# Shaping a minibinder for a helix-turn-helix protein

The target is a helix-turn-helix type 11 domain-containing protein from Clostridiaceae, possibly a single domain of it. The site is a mostly helical surface of hydrophobic side chains, bordered by polar loops and lysines.

Target sequence: MSKIGISLKILNILLDENIHKTDEISEKVEIPKRIVRWYINGLLEAGMYIESFTGRYGGYVLKKEYCQNNVYKLLTSKSNIKNSAT

Starting binder, with 69 residues and four helices: MSEEDKNVMLMAILALMPPKVAEKVIKLKKGGSKKEIEKFLERVAKEYADDLGENFDLTVELIREVLLQ

In silico complex, binder last:
Amino acid sequence: MSKIGISLKILNILLDENIHKTDEISEKVEIPKRIVRWYINGLLEAGMYIESFTGRYGGYVLKKEYCQNNVYKLLTSKSNIKNSAT
Amino acid sequence: MSEEDKNVMLMAILALMPPKVAEKVIKLKKGGSKKEIEKFLERVAKEYADDLGENFDLTVELIREVLLQ
């Protein structure tokens, strides 16, 4: 089971910034609900800002505004990027 | 995909892909031609199919959307 492909597929579902129930995600990406939670944790570590809600109406919502990671920050910062390779 | 969606997806690709792939994504995003991008995507599909999983063609399309504006 590949972590990268499933992680990106889950992220693609979350991009609309609506709440998505764990069951919905599980069915769409065809993995067990327990494994979905595992992928959500990986996305958090990758810098995705995902809020989780418990209960039968619970699930996950991405907040695109708060997503960040160090590699992306370096790409967007002129002080840390040298143009010698472009 | 919106510009914001592409930026979020790029963040995830850079964090999740192997370092050599992430480095190439950065270079292509900064100034890669369409030909260079398509050649890279072909190599990713061939060399990383197991890492991309069952929906590797969808994943390749997401990377393409991030790289082509």

Every structure and effect described here comes from a model that predicts and scores the interface, and none has been confirmed by experiment. Each step makes substitutions in the reference, the best design so far, and is judged against it.

## Helix 1 and the region around helix 3

What happens when binder helix 1 takes M11K and L16F?

The variant is more likely to bind, by the model, and becomes the reference. K11 gives up methionine's contact with target M48 but hydrogen-bonds to the backbone of target C67. Where L16 meets only target A46, the larger F16 also reaches I4, S7, L8 and L43. Either substitution could account for the gain.

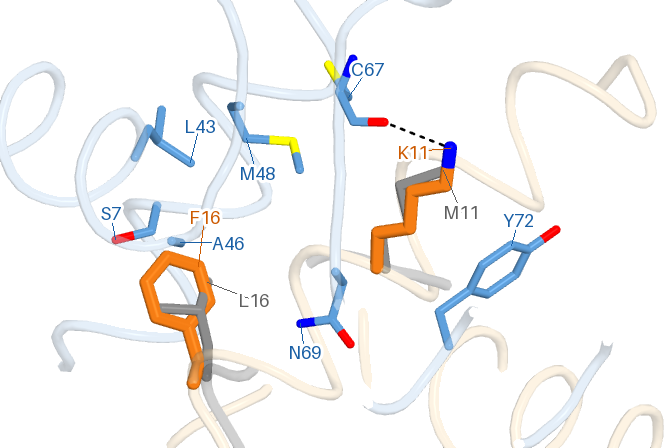
M11K and L16F, with old side chains gray, new ones orange, and target residues including L43, M48 and C67 blue. Here and below, any dashes link polar atoms that lie close in one sampled model; some don't hold up in repeat predictions, and the text doesn't count them.

How does F16L fare together with L68Y in helix 4?

The pair is predicted to be harmless, and the reference stays. Leucine keeps target I4 and A46 while losing S7, L8 and L43, so the ring's wider reach appears dispensable. Neither residue at position 68 has a lasting target contact.

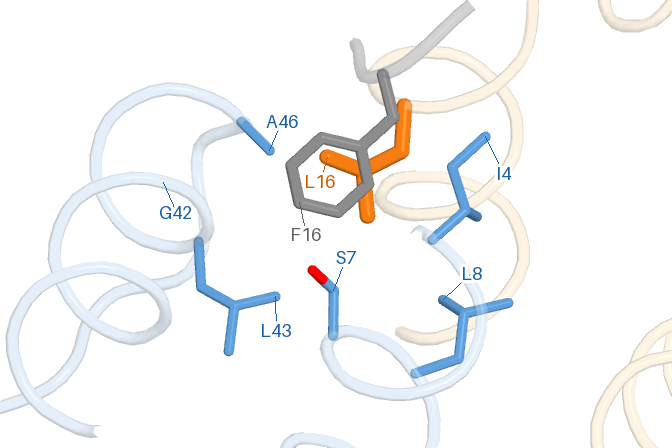
F16L beside target I4, S7, L8, L43 and A46.

What comes of combining M9D, I13M, F16Y and D51Y?

This design is far less likely to bind, by the model, which cannot place it reliably. In the reference, binder M9, I13 and F16 all touch target L8, while D51 hydrogen-bonds to target S2 and G5. Burying a charged aspartate among leucines is a plausible cause, but the substitutions cannot be separated.

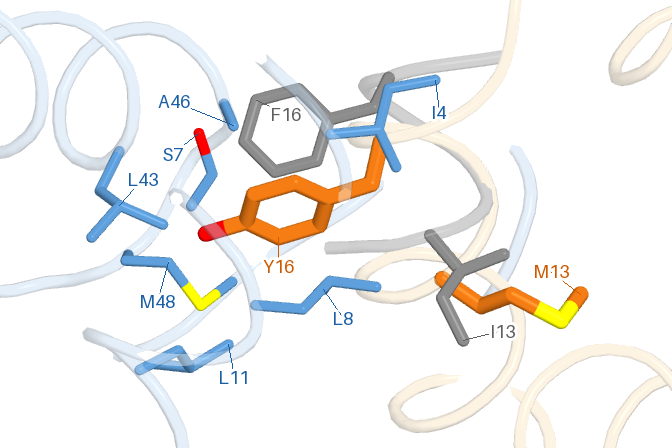
F16Y and I13M laid onto the reference pose, near target I4, L8, L11 and L43.

What does N55F do in the loop after helix 3?

It is predicted to be very helpful and is carried forward. Asparagine touches only target L8, whereas phenylalanine lies against L8, K9 and N12. The ring probably buries more of this helix face, including the hydrocarbon stem of the lysine.

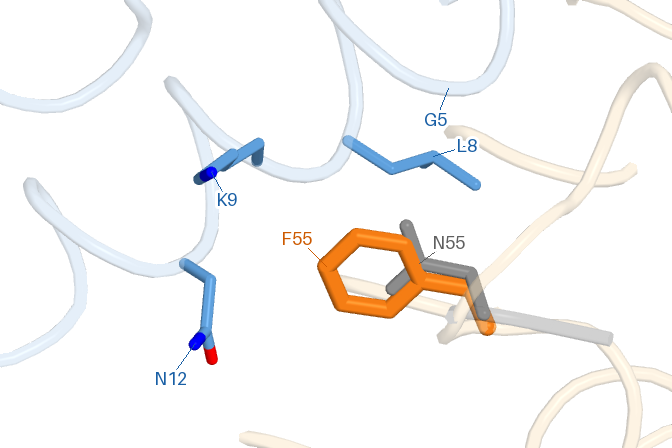
N55F beside target G5, L8, K9 and N12.

Does K11M, a return to the starting residue, change anything?

The variant is level by the score, so the reference keeps lysine. Methionine loses the hydrogen bond to target C67 and regains packing against M48, while the backbone hydrogen bond to target N69 persists. The two long side chains seem to offer comparable ways of occupying this spot.

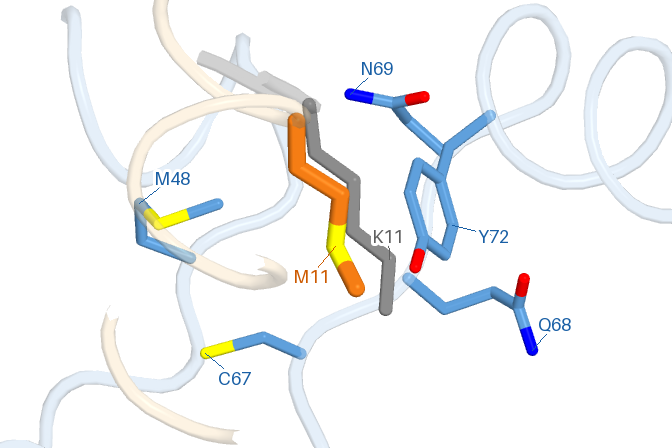
K11M among target M48, C67, Q68, N69 and Y72.

And if K11M comes with F16L, D51T and L68Y?

The combination is superior by the score, and all four enter the reference. In helix 3, T51 keeps the backbone hydrogen bond to target S2, loses the one to G5 and adds packing against I4, which suits threonine's methyl group. Binder M11 regains target M48, L16 covers less surface, and Y68 stays clear. The other substitutions make little difference in earlier steps, which points toward D51T, although it is not tested alone.

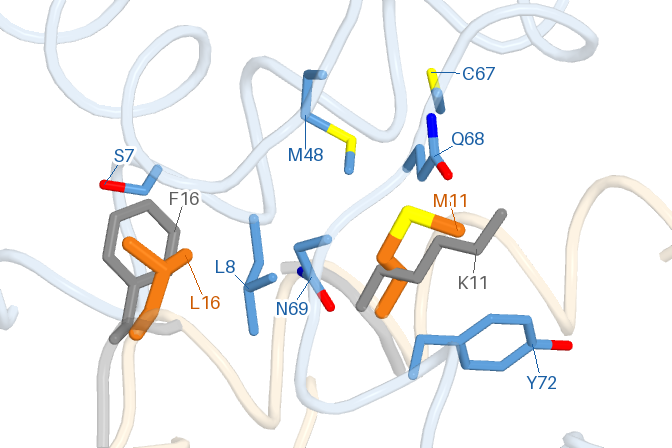
K11M and F16L near target S7, L8, M48, C67 and Y72.

## Helix 2 and the rim of the interface

What follows from placing arginines in helix 2 with I26R and K30R?

The pair is predicted to be harmful and is dropped. Binder I26 rests on target L74 and L75, but R26 keeps only L75, and R30 merely grazes target K78. Binder N7 and L10 also lose target Y72. Positive charge may be a poor match for leucines with a lysine nearby.

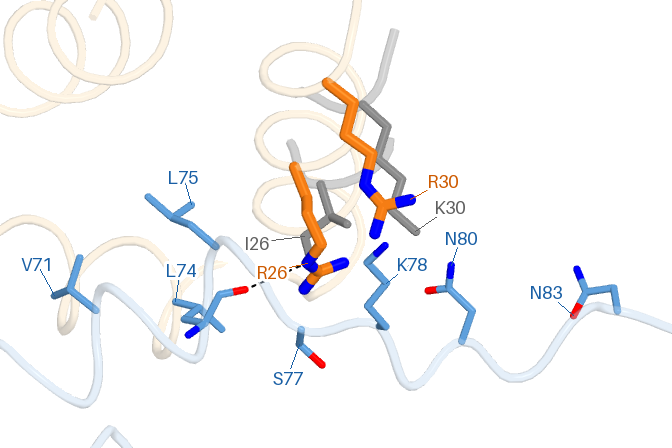
I26R and K30R facing target V71, L74, L75 and K78.

How do E4D, K30E, F55Y and Q69S work out together?

The design is about as likely to bind, by the model, and the reference stands. The shorter D4 still touches target K64, losing both the salt bridge and the closeness to like-charged target E17. Y55 keeps the partners of phenylalanine, while positions 30 and 69 have no steady ones before or after.

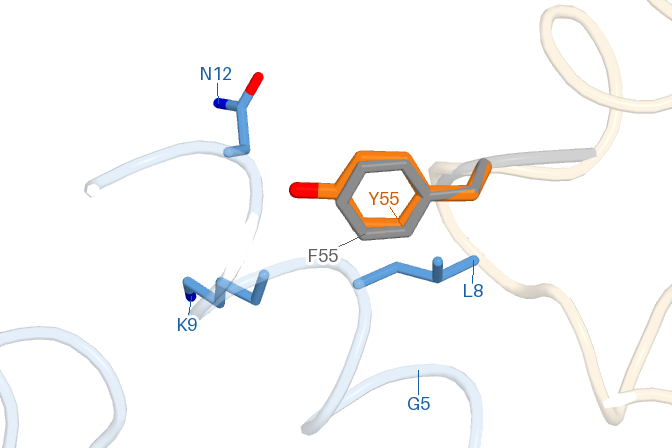
F55Y against target L8, K9 and N12.

What if F55Y is paired with the charge reversal E4K?

This is predicted to be harmless, and is not adopted. Y55 covers target L8 and K9, though here not N12. K4, early in helix 1, forfeits the salt bridge to target K64 but removes a negative charge near target E17, and these effects may cancel.

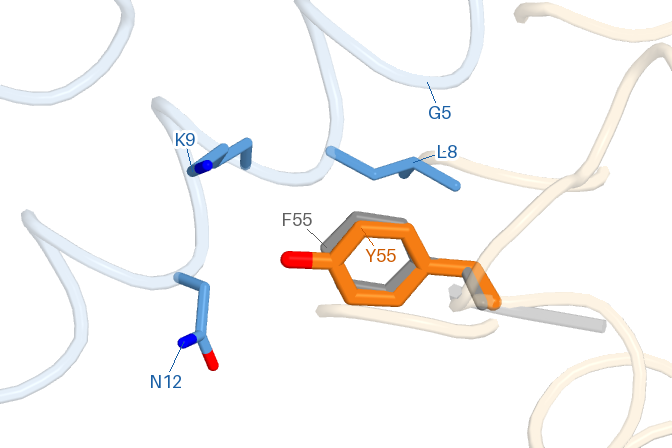
F55Y with target G5, L8, K9 and N12 around it.

Where do E4H, A22F, T51I and F55M lead?

They leave the design level by the score, and the reference is unchanged. H4 hydrogen-bonds to the backbone of target K64, and F22 reaches beyond target V71 to N70 and L74. I51 keeps target I4, and M55 retains the ring's partners. However, the binder shifts and its N7 and L10 leave target Y72, perhaps offsetting the new contacts.

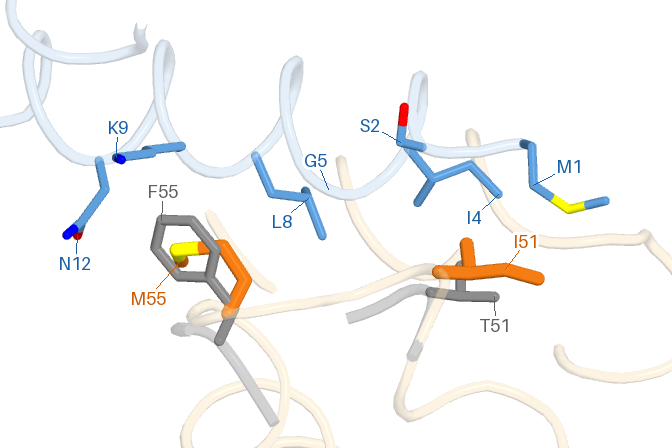
F55M and T51I near target S2, I4, L8, K9 and N12.

## The face of helix 1 and its neighbours

What is the effect of D5E, M11A, M17L and E61K?

The variant is inferior by the score and is set aside. Binder M11 spans target M48, C67, Q68, N69 and Y72, whereas alanine reaches only Y72, and the backbone hydrogen bond disappears. E5 preserves the salt bridge to target K64, and positions 17 and 61 remain marginal or out of contact. The space vacated at position 11 is the likeliest explanation.

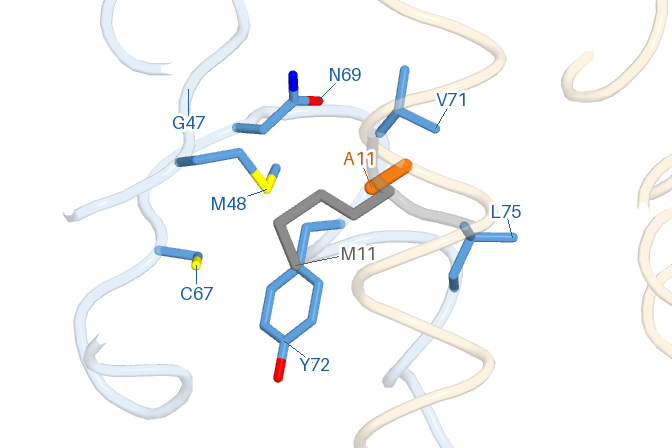
M11A beside target M48, C67, N69 and Y72.

How does the binder respond to D5E, M9Y, K30E and F55I?

It becomes far less likely to bind, by the model. Y9 keeps target L8 and L11 but loses L15, and I55 loses target N12. E5 holds its salt bridge and E30 adds one to target K78, without rescuing the design. A rigid tyrosine may follow the leucine surface less well than flexible methionine, though I55 could share the blame.

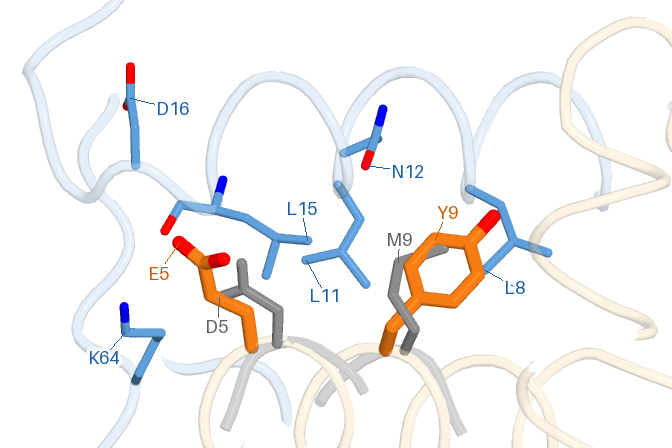
M9Y and D5E near target L8, L11, L15 and K64.

What about E4K with I13F, both in helix 1?

Together they are predicted to be harmful. Binder I13 sits against target L8, which the phenylalanine only brushes despite its size. K4 again loses its salt bridge, but since that is tolerated alongside F55Y, a poorly fitting ring at position 13 is the stronger suspect.

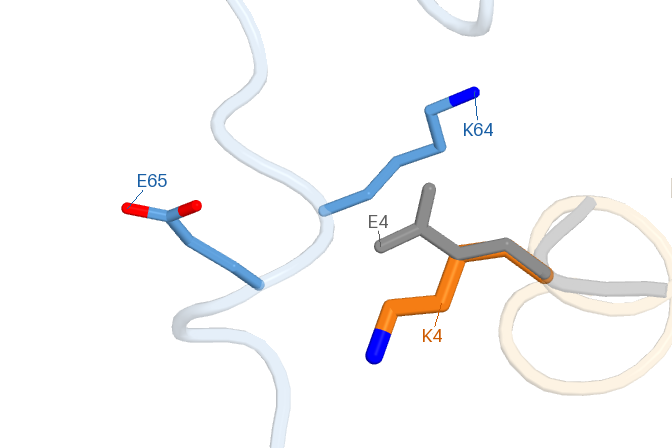
E4K next to target K64 and E65.

What do V8Q and A22Y bring?

The result is far inferior by the score. Binder V8 nestles among target L11, L15, M48, K64 and C67, and glutamine loses L11 and M48. Y22 touches target V71 just as alanine does. A polar amide in a largely hydrophobic hollow is the probable cost, although the pair is not separated.

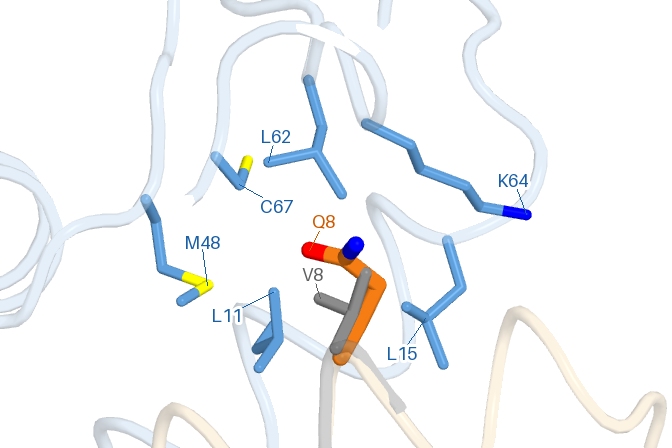
V8Q among target L11, L15, M48, K64 and C67.

How do E4P, D5V, L16M and F55I play out?

The set is predicted to be very harmful, and no dependable pose emerges. It removes both acids that pair with target K64, alters the side chain facing target I4 and A46, and takes away the ring at binder position 55. Proline may also disturb the start of helix 1. Without new contacts to inspect, the cause remains open.

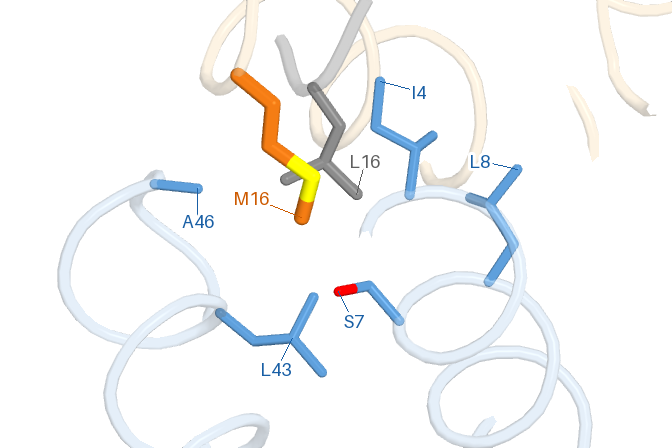
L16M with target I4, S7, L8, L43 and A46.

What happens with the hydrophobic exchanges V8L and L52M?

The binder is less likely to bind, by the model. Leucine at position 8 loses target L11, and nearby binder A12 loses target M48. In helix 3, M52 settles against target I4, which L52 only skims. The pattern suggests that shape matters at position 8 as well as hydrophobicity, though L52M may contribute.

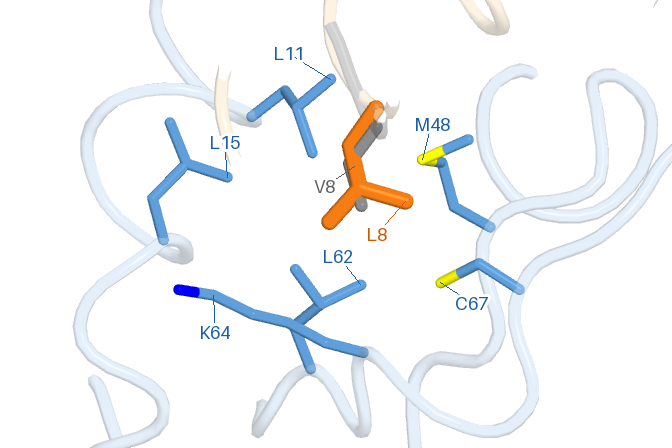
V8L surrounded by target L11, L15, M48, K64 and C67.

How does a design with E4H, N7E, A22R and F55I compare?

It is inferior by the score. E7 still touches target Y72 but lacks asparagine's hydrogen bond, perhaps because a carboxylate cannot donate one. I55 loses target K9, R22 keeps target V71, and H4 trades the salt bridge with target K64 for a bond to its backbone. No single cause is isolated.

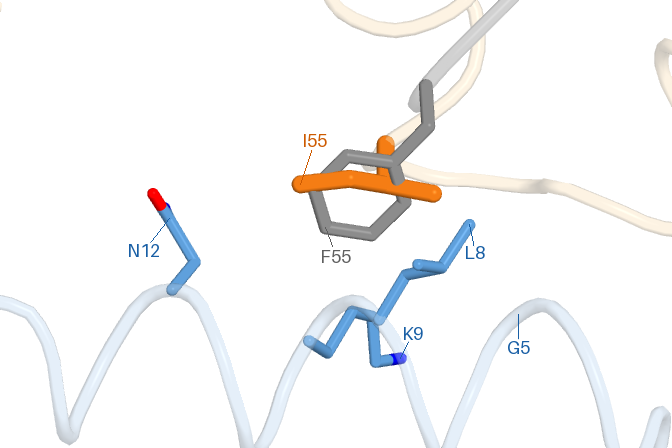
F55I beside target G5, L8, K9 and N12.

What results from D5P, V8I, M9Q and E54H?

The combination is predicted to be very harmful. P5 loses the salt bridge to target K64 and the packing against L15. Q9 hydrogen-bonds to target N12 but leaves L8 and L11. I8 retains valine's partners, and position 54 has little contact either way, so the losses at positions 5 and 9 seem the best explanation.

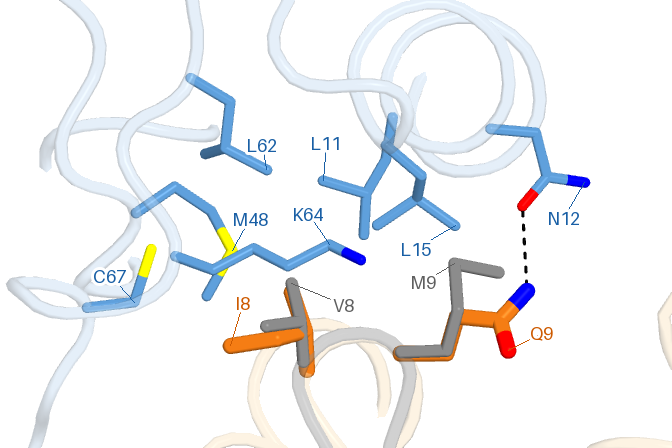
V8I and M9Q near target L11, N12, L15, M48 and K64.

## The whole interface

The best design is the reference formed when K11M, F16L, D51T and L68Y are made together. It differs from the start by D51T, N55F and L68Y, is far superior to it by the score, and has a confidently predicted interface.

Final sequence: MSEEDKNVMLMAILALMPPKVAEKVIKLKKGGSKKEIEKFLERVAKEYADTLGEFFDLTVELIREVLYQ

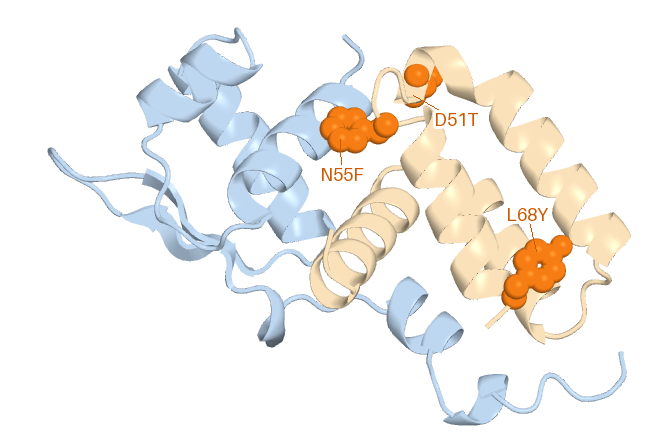
The final complex, with the target pale blue, the binder pale orange and side chains that differ from the start as orange spheres.

What does this target want from a binder?

The predictions favor a helix that lays closely fitting aliphatic side chains on target L8, L11, L15 and M48. On the binder, that means compact V8, flexible M9 and branched I13. Position 11 is best served by a long side chain, methionine or lysine, reaching the target loop around C67, while position 16 accepts leucine or phenylalanine.

The clearest predicted gain is phenylalanine at binder position 55, across target L8, K9 and N12. Tyrosine and methionine appear tolerated there, whereas isoleucine occurs only in losing combinations. Around the rim, the favored design sets T51 against target I4, D5 against K64, N7 against Y72, and I26 against L74 and L75. Binder position 4 appears to tolerate either charge.

The predictions argue against polar residues at binder positions 8 and 9, leucine at 8, rings at 9 and 13, alanine at 11, prolines early in helix 1, and paired arginines at 26 and 30. Each of these cautions is an inference from substitutions made in combination.